# Designing a nanobody against a gamma-glutamylcyclotransferase

The target is a glutathione-specific gamma-glutamylcyclotransferase from Alphaproteobacteria: MSKFAVNPPPTEAVDLSDEARRVHLTGFLTKAPDPKDIWVFAAGSLIWRSDFEPAEARNGTLHGYARHFSFWTIRARGRPDNPGLGLALEPDSTTCQGKVFRLHPDSRDSDLKALWLREMFSGVYFPTWCPVVTDAGMVPAICFVGNRDHQNYAGRLPDDEAAAIIARAEGDWGRCREYLDLLVDALDREGLEDAAMVRLRDLVDQHEAQHEAQHEAGK

The starting nanobody, numbered sequentially along its chain, is our first template: DVQLVESGGGLVQPGGSLRLSCAASGRTFIIILMGWFRQAPGKAREFVVAIYKGGKTEDAVSLEGRFTISRDNAKNTVYLQINSLRPEDTAVYYCASADDGFFDKFFKGGEADYWGQGTLVTVSS

Structure prediction before any mutation:
């Protein structure tokens, strides 16, 4: 275990029940700033793959949060014996550029249920209402933020250590680094900036090149 | 984008076997899940089997044991081995793929990001 990790990697995945997600969604929506006009902030895979047809999409900036690969993953992008790291939004003294989607009124209920199944599967995130700044004004949006009290919270490992983990890990959905590659590609395609994620990918590349050089030297 | 091309369909005798192929091209690195659906004449399209990029498989319970999927990531190709063919297996077989996302729509709703053109399998009675 890394001496910088908040928690050790989990040995098994623990999922929330359908009932827990349904109760949570219902309670969360009672606090919606505008129940007729629901926006969702996308920091990760929702940028290149939303499971809904939004009524509107904008580029937006979330203040006070940043992307970090700070959660252990042992199913999709890692294994118990070779854990990976998953993406989360965490409080930070900077900004996070992403997409913000207005849910279509005709499908809003089903879209929210699907979103909760996707984002609240294991409880590593919790939703909160955050202001997102767009070129057409501020919208209050659902933001899924990392739950630092969760047993899967690895913490903010040193970048070089996180990069080493991301470079080697693989799970049911393929290599851990592929999520980072997809994220950086999607941000670039959308004209969104995140220098920290580009730097992390560069570090992952260096770890793979270093591993390849060691392999060639041992021959 | 992604293009999917099926091959391997044809006419077979009951009890026979057939191997279908589906080759993906384009932005194939975004594909997490590949699989097969089928549509018999006059029926809704139904899920048959799928495989994740990491090798995990999912199959329809009613077809367990007769349909085997495999994946060659280097060739971006999946294969469907169909054994002990029965007349009720006659259908157009469609290759389908899904990116990172909500897979319930794939398995339960018959939705996918990309579809092939389909290949006909006919099992003579």
């Amino acid at each position: 275990m890394s001496k910088f990790a908040v928690n050790p990697p989990p040995t098994e995945a623990v999922d929330l029940s359908d009932e827990a997600r349904r109760v949570h969604l219902t309670g969360f929506l009672t606090k919606a700033p505008d129940p007729k006009d629901i926006w969702v902030f996308a920091a990760g895979s929702l940028i290149w793959r939303s499971d809904f047809e939004p009524a509107e999409a904008r580029n937006g900036t979330l203040h006070g949060y940043a992307r970090h690969f700070s959660f252990w993953t042992i199913r999709a992008r890692g294994r118990p014996d070779n854990p990976g790291l998953g993406l989360a939004l965490e409080p930070d003294s900077t900004t996070c550029q992403g997409k913000v989607f207005r849910l279509h009124p005709d499908s809003r209920d089903s879209d929210l249920k699907a979103l909760w199944l996707r984002e609240m599967f294991s409880g590593v995130y919790f939703p909160t209402w955050c202001p997102v700044v767009t070129d057409a004004g501020m919208v209050p949006a659902i933001c899924f933020v990392g739950n630092r009290d969760h047993q899967n919270y690895a913490g903010r490992l040193p970048d070089d250590e996180a990069a080493a983990i991301i470079a080697r890990a693989e799970g049911d959905w393929g290599r851990c680094r592929e999520y980072l590659d997809l994220l950086v590609d999607a941000l670039d395609r959308e004209g969104l900036e995140d220098a920290a994620m580009v730097r992390l990918r560069d570090l992952v590349d260096q770890h793979e090149a270093q591993h390849e050089a060691q392999h060639e030297a041992g021959k | 984008d992604v293009q999917l091309v099926e091959s391997g369909g044809g006419l077979v005798q009951p009890g026979g076997s057939l191997r279908l192929s589906c080759a993906a091209s384009g932005r194939t690195f975004i594909i997490i899940l590949m699989g097969w659906f089928r549509q018999a004449p006059g029926k809704a399209r139904e899920f048959v089997v799928a495989i994740y990029k990491g090798g995990k498989t999912e199959d329809a319970v009613s077809l367990e044991g007769r349909f085997t999927i495999s994946r060659d990531n280097a060739k971006n190709t999946v294969y469907l081995q169909i054994n002990s063919l029965r007349p009720e297996d006659t259908a157009v077989y469609y290759c389908a793929s899904a990116d990172d996302g909500f897979f319930d729509k794939f398995f339960k709703g018959g939705e996918a990001d990309y579809w092939g053109q389909g290949t006909l399998v006919t099992v003579s009675s």

Every structure and outcome here is computed, and no affinity has been measured.

1. Problem: What happens when the nanobody's Lys56 changes to Tyr and Phe102 to Gly? Solution: The candidate is predicted to bind far worse. In the template, Lys56 in CDR2 rests against the target's Asp172, and Phe102 in CDR3 against its Leu117. Losing a positive charge or a hydrophobic ring could each hurt, but no reliable complex emerges to tell us which.

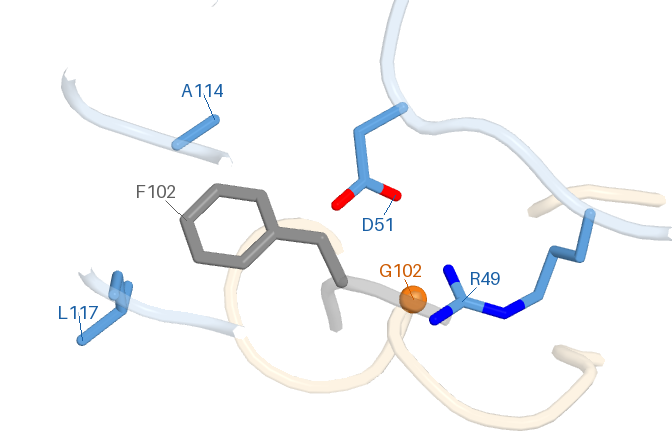
Phe102 to Gly near the target's Arg49, Asp51 and Leu117, with the old side chain gray, the new orange and target residues blue. Throughout, dashed lines are the polar contacts of just the one model drawn; the discussion ignores those that don't recur across predictions.

2. Problem: What about Lys53 to Arg with Phe106 to Leu? Solution: This pair is predicted to improve binding and becomes the template. Arg53 in CDR2 keeps lysine's salt bridge to the target's Glu178 and also lies against its Trp173, plausibly helped by the flat guanidinium group. Position 106 makes no lasting contact either way. The nanobody also shifts, gaining a salt bridge from Asp100 to the target's Arg118 and losing one from Arg27 to the target's Asp185, so the cause is uncertain.

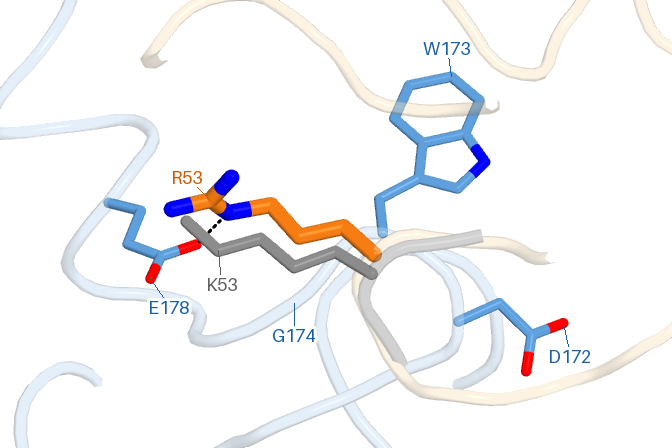
Lys53 to Arg beside the target's Trp173 and Glu178.

3. Problem: How do Gly54 to His and Asp99 to Tyr fare? Solution: The candidate is predicted to bind far worse, with no dependable placement. The template's Gly54 makes a backbone-to-backbone hydrogen bond with the target's Asp172, while Asp99 in CDR3 hydrogen-bonds to the target's Ser50. Bulky rings may crowd either contact.

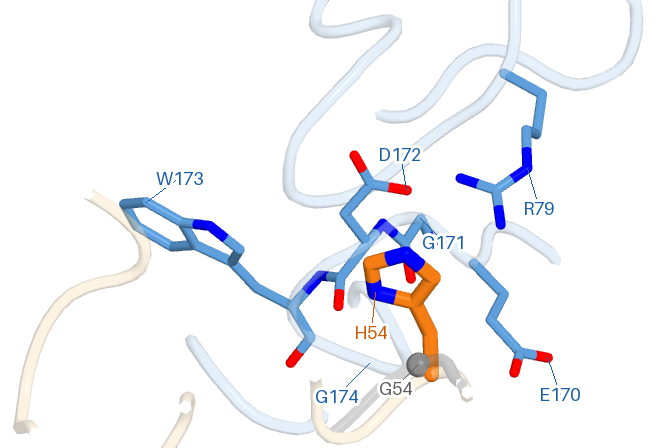
Gly54 to His, overlaid on the template's pose, near the target's Gly171, Asp172 and Trp173.

4. Problem: Suppose we change Tyr52 to Arg and Phe102 to Tyr? Solution: Predicted binding is far worse, and the pose is uncertain. The template's Tyr52 in CDR2 covers the target's Asp172 and Trp173, and its Phe102 nestles against the target's Arg118, Phe121 and Trp173. Arginine may be a poor substitute for the ring at 52, though the added hydroxyl at 102 could also matter.

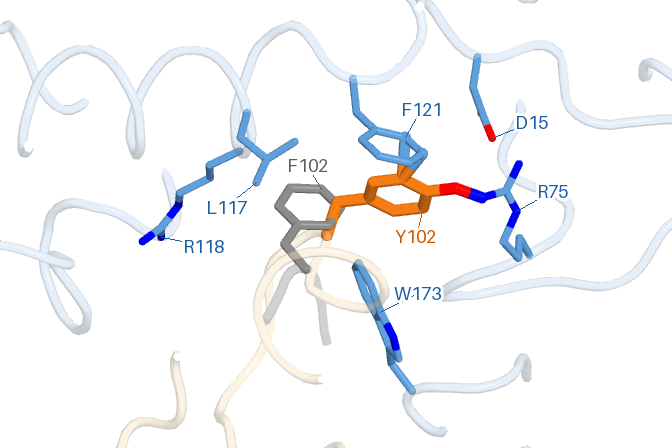
Phe102 to Tyr near the target's Arg118, Phe121 and Trp173.

5. Problem: What follows from Phe103 to Gly and Tyr114 to Arg, both in CDR3? Solution: They are predicted to impair binding. Phe103's contact with the target's Arg49 disappears, as does Tyr114's faint touch on its Ser50. Farther away, the nanobody's Lys56 loses its salt bridge to the target's Asp172, and new contacts from Ile30 in CDR1 apparently fail to compensate.

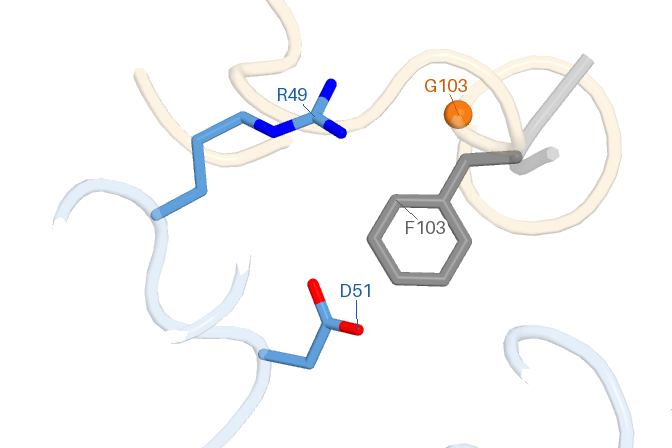
Phe103 to Gly near the target's Arg49 and Asp51.

6. Problem: What do Tyr52 to Thr and Arg53 to Ser do? Solution: The candidate is predicted to bind far worse and has no convincing pose. Both original side chains touch the target's Trp173, and Arg53 pairs with its Glu178. Short hydroxyl-bearing residues probably cover too little of the tryptophan, and serine cannot form a salt bridge.

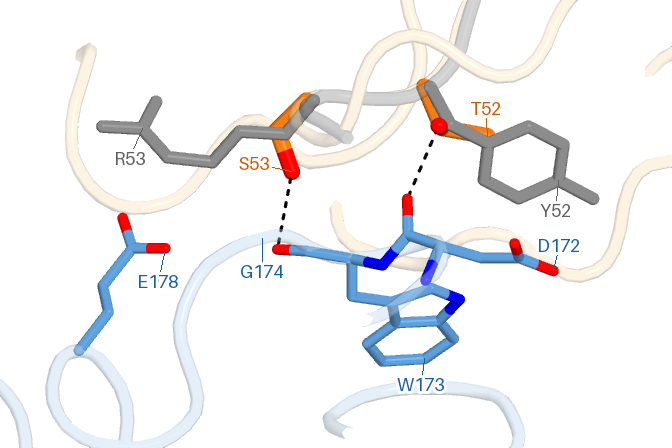
Tyr52 to Thr and Arg53 to Ser beside the target's Asp172, Trp173 and Glu178.

7. Problem: And Arg53 to Tyr with Phe103 to Leu? Solution: These are predicted to impair binding severely, leaving the complex unresolved. Tyrosine might still lie against the target's Trp173, but it offers no charge for Glu178. Leucine also removes the nanobody ring that meets the target's Arg49.

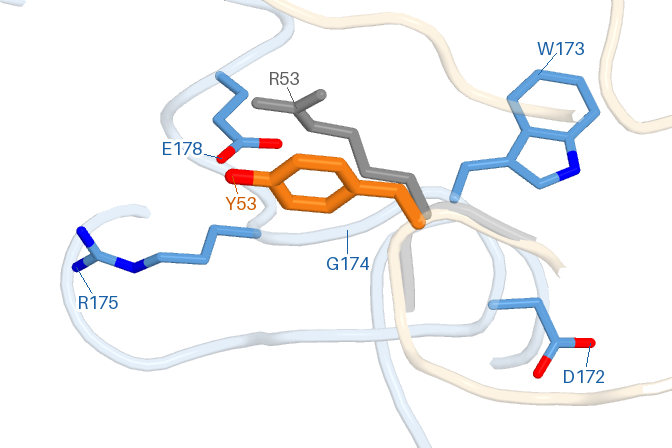
Arg53 to Tyr, overlaid on the template's pose, near the target's Trp173 and Glu178.

8. Problem: How does the nanobody respond to Gly54 to Asn and Gly101 to Ala? Solution: It is predicted to bind far worse, with no trustworthy pose. Gly54 bonds to the backbone of the target's Asp172, and Gly101 in CDR3 grazes its Trp173. Such close approaches may depend on glycine's small size or backbone freedom.

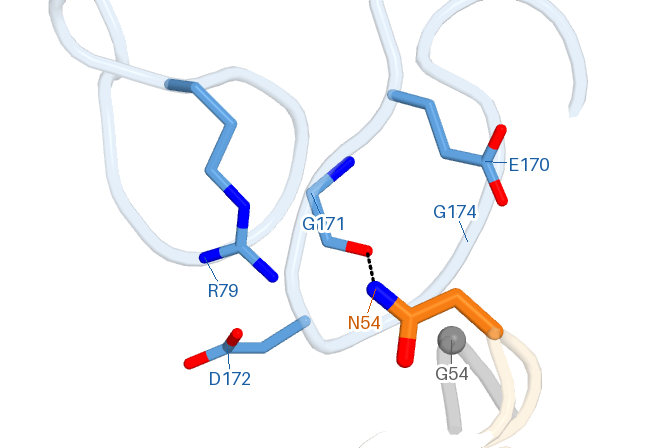
Gly54 to Asn near the target's Glu170, Gly171 and Asp172.

9. Problem: What comes of Arg27 to Tyr and Asp99 to Glu? Solution: Predicted binding is essentially unchanged, and the template stays. Position 27 in CDR1 trades a hydrogen bond to the backbone of the target's Trp48 for contact with its Leu182. Glu99 keeps the bond to the target's Ser50 and adds one to that residue's backbone. The gains and losses may simply cancel.

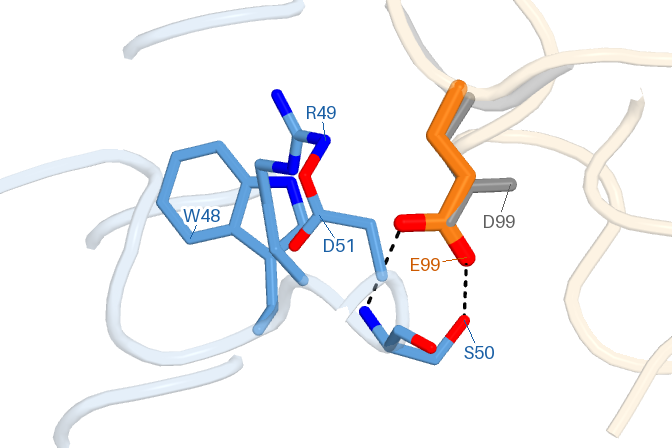
Asp99 to Glu beside the target's Arg49, Ser50 and Asp51.

10. Problem: What if Phe29 changes to Val and Lys56 to Asn? Solution: The candidate is predicted to bind worse. Val29 in CDR1 loses phenylalanine's contact with the target's Leu182. Asn56 still touches the target's Asp172, but a neutral hydrogen bond replaces the salt bridge, which may explain the drop. The pose also shifts, rearranging CDR3's contacts.

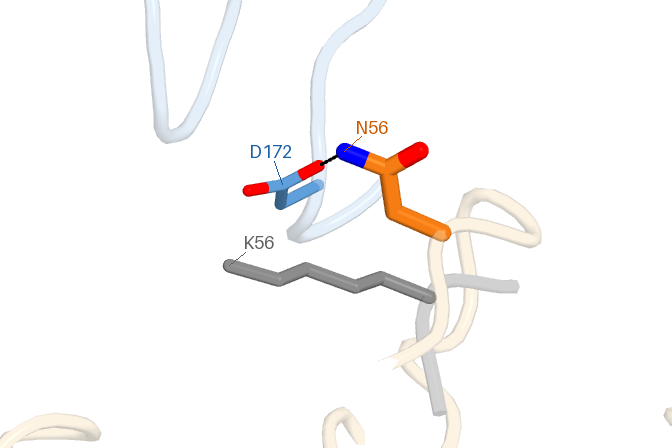
Lys56 to Asn beside the target's Asp172.

11. Problem: Where do Phe102 to Pro and Tyr114 to Arg lead? Solution: Together they are predicted to impair binding. Pro102 gives up the ring's contacts with the target's Arg118, Phe121 and Trp173, and Arg114 loses tyrosine's light touch on the target's Ser50. The lost packing is a plausible cause, but candidate 5 also carries Arg114, so that mutation remains suspect.

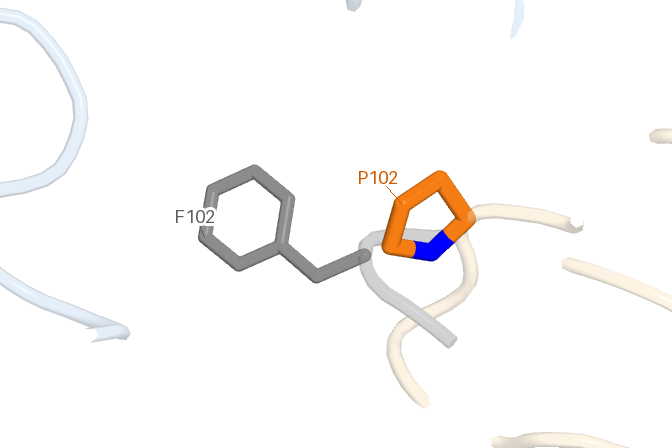
Phe102 to Pro, with the template overlaid on the new pose and no target residue close enough to draw.

12. Problem: How about Leu33 to Ala and Tyr52 to Asn? Solution: Binding is predicted to be far worse, and the pose is unreliable. Asparagine removes the ring lying over the target's Asp172 and Trp173. Leu33 in CDR1 has no lasting target contact, though shrinking it could disturb the nanobody's own packing.

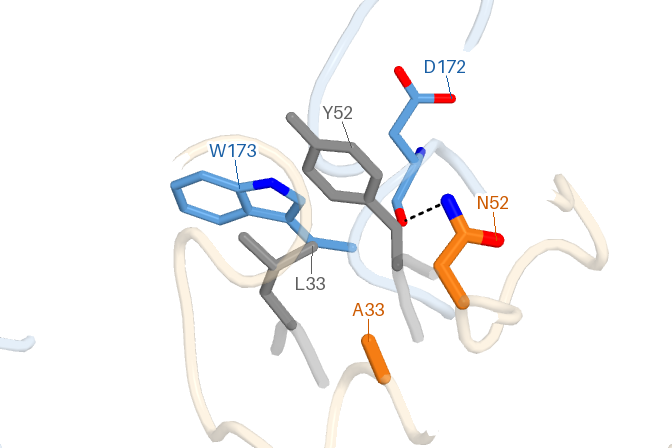
Leu33 to Ala and Tyr52 to Asn, shown with the target's Asp172 and Trp173.

13. Problem: What is the effect of Tyr52 to Phe and Phe102 to Arg? Solution: The candidate is predicted to bind better and becomes the template. Phe52 keeps tyrosine's contacts with the target's Asp172 and Trp173, suggesting the hydroxyl is dispensable. Arg102 gives up the target's Phe121 but still touches its Arg118 and Trp173, and adds a salt bridge to its Asp51. That pairing may outweigh repulsion from the target's nearby Arg49 and Arg118, although neither mutation is tested alone.

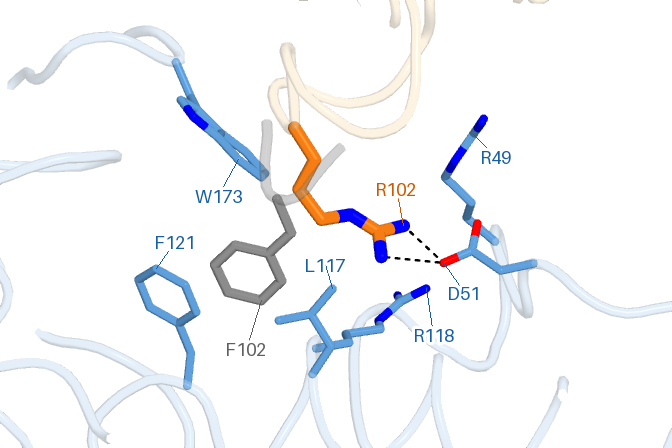
Phe102 to Arg among the target's Arg49, Asp51, Arg118 and Trp173.

14. Problem: What happens with Arg53 to Lys and Gly101 to Asp? Solution: The pair is predicted to impair binding sharply, and no clear pose emerges. The template's Arg53 touches the target's Gly174 and pairs with its Glu178. Lysine makes that salt bridge in the starting design, so suspicion falls more on Asp101, which introduces bulk and charge where glycine skims the target's Trp173.

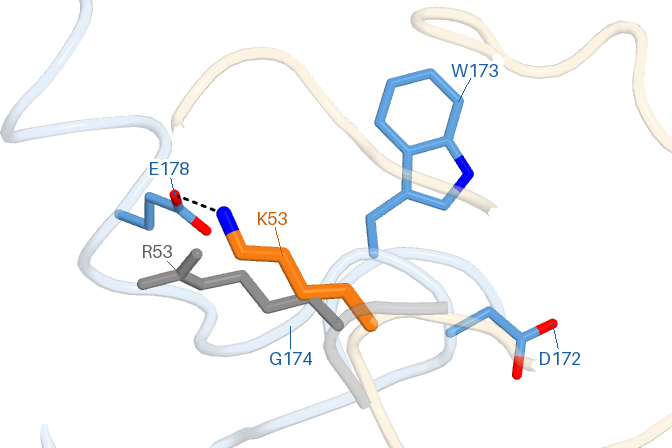
Arg53 to Lys near the target's Gly174 and Glu178.

15. Problem: How do Ile32 to His and Lys105 to His compare with the template? Solution: The candidate is predicted to bind far worse, without a credible placement. Ile32 in CDR1 leans on the target's Trp173, and Lys105 in CDR3 lies against its Asp51. Histidine, polar and mostly neutral, may replace neither the hydrophobic surface nor the positive charge.

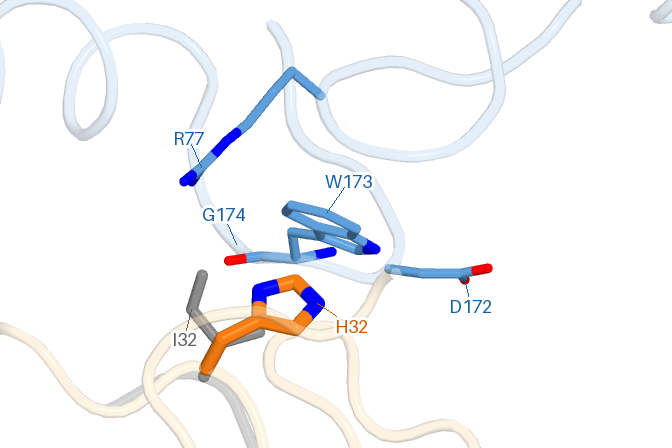
Ile32 to His, overlaid on the template's pose, near the target's Arg77 and Trp173.

16. Problem: What about Phe29 to Asp and Ile30 to Leu? Solution: This candidate is predicted to bind better and takes over as the template. Both original residues touch the target's Leu182. Leu30 keeps that hydrophobic contact, while Asp29 only brushes it. The contacts do not explain the gain, but they suggest that a ring at 29 is unnecessary.

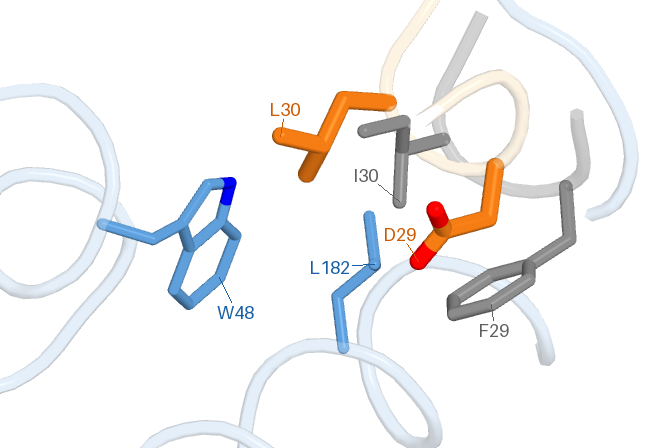
Phe29 to Asp and Ile30 to Leu near the target's Trp48 and Leu182.

17. Problem: What results from Phe52 to Tyr and Arg53 to Gly? Solution: The candidate is predicted to bind far worse and cannot be placed reliably. Tyr52 meets the target's Asp172 and Trp173 in earlier templates, just as Phe52 does, so Gly53 is the likelier cause. It removes the side chain that touches the target's Trp173 and Gly174 and bridges to its Glu178.

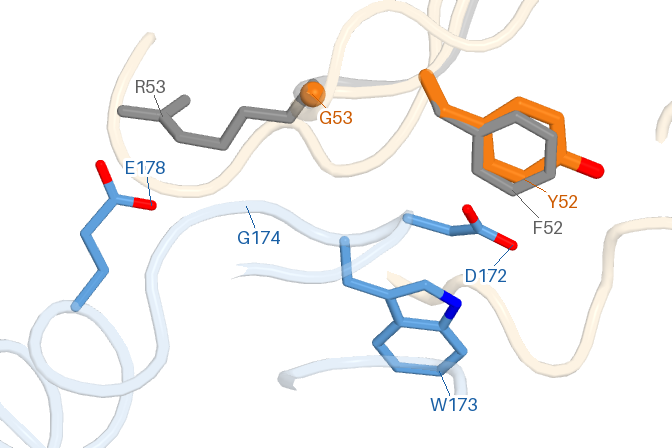
Phe52 to Tyr and Arg53 to Gly, overlaid on the template's pose, near the target's Asp172, Trp173 and Glu178.

The best design is candidate 16, which is predicted to bind far better than the start and has a confidently modelled interface. It carries Phe29 to Asp, Ile30 to Leu, Tyr52 to Phe, Lys53 to Arg, Phe102 to Arg and Phe106 to Leu: DVQLVESGGGLVQPGGSLRLSCAASGRTDLIILMGWFRQAPGKAREFVVAIFRGGKTEDAVSLEGRFTISRDNAKNTVYLQINSLRPEDTAVYYCASADDGRFDKLFKGGEADYWGQGTLVTVSS

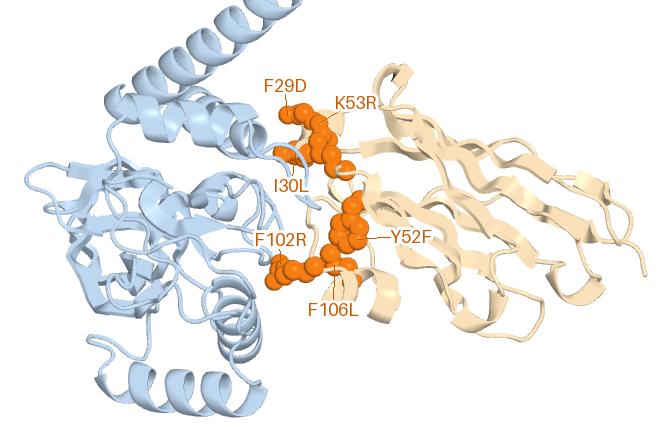
The final complex, with the target pale blue, the nanobody pale orange and side chains that differ from the start as orange spheres.

The predictions favor a nanobody that surrounds the target's Trp173, using hydrophobic Ile32, an aromatic ring at 52 and arginines at 53 and 102, with Leu30 covering the target's Leu182. They also favor matched charges: the nanobody's Arg53, Lys56 and Arg102 pair with the target's Glu178, Asp172 and Asp51, respectively, while its Asp100 and Asp113 pair with the target's Arg49. Glycines at 54 and 101 allow close backbone hydrogen bonds to the target's Asp172 and Trp173.

Because the mutations come in pairs, individual preferences remain inferences. Still, the predictions argue against enlarging either glycine, removing the ring at 52, neutralizing 53 or 56, or cutting back the side chains at 102 and 103.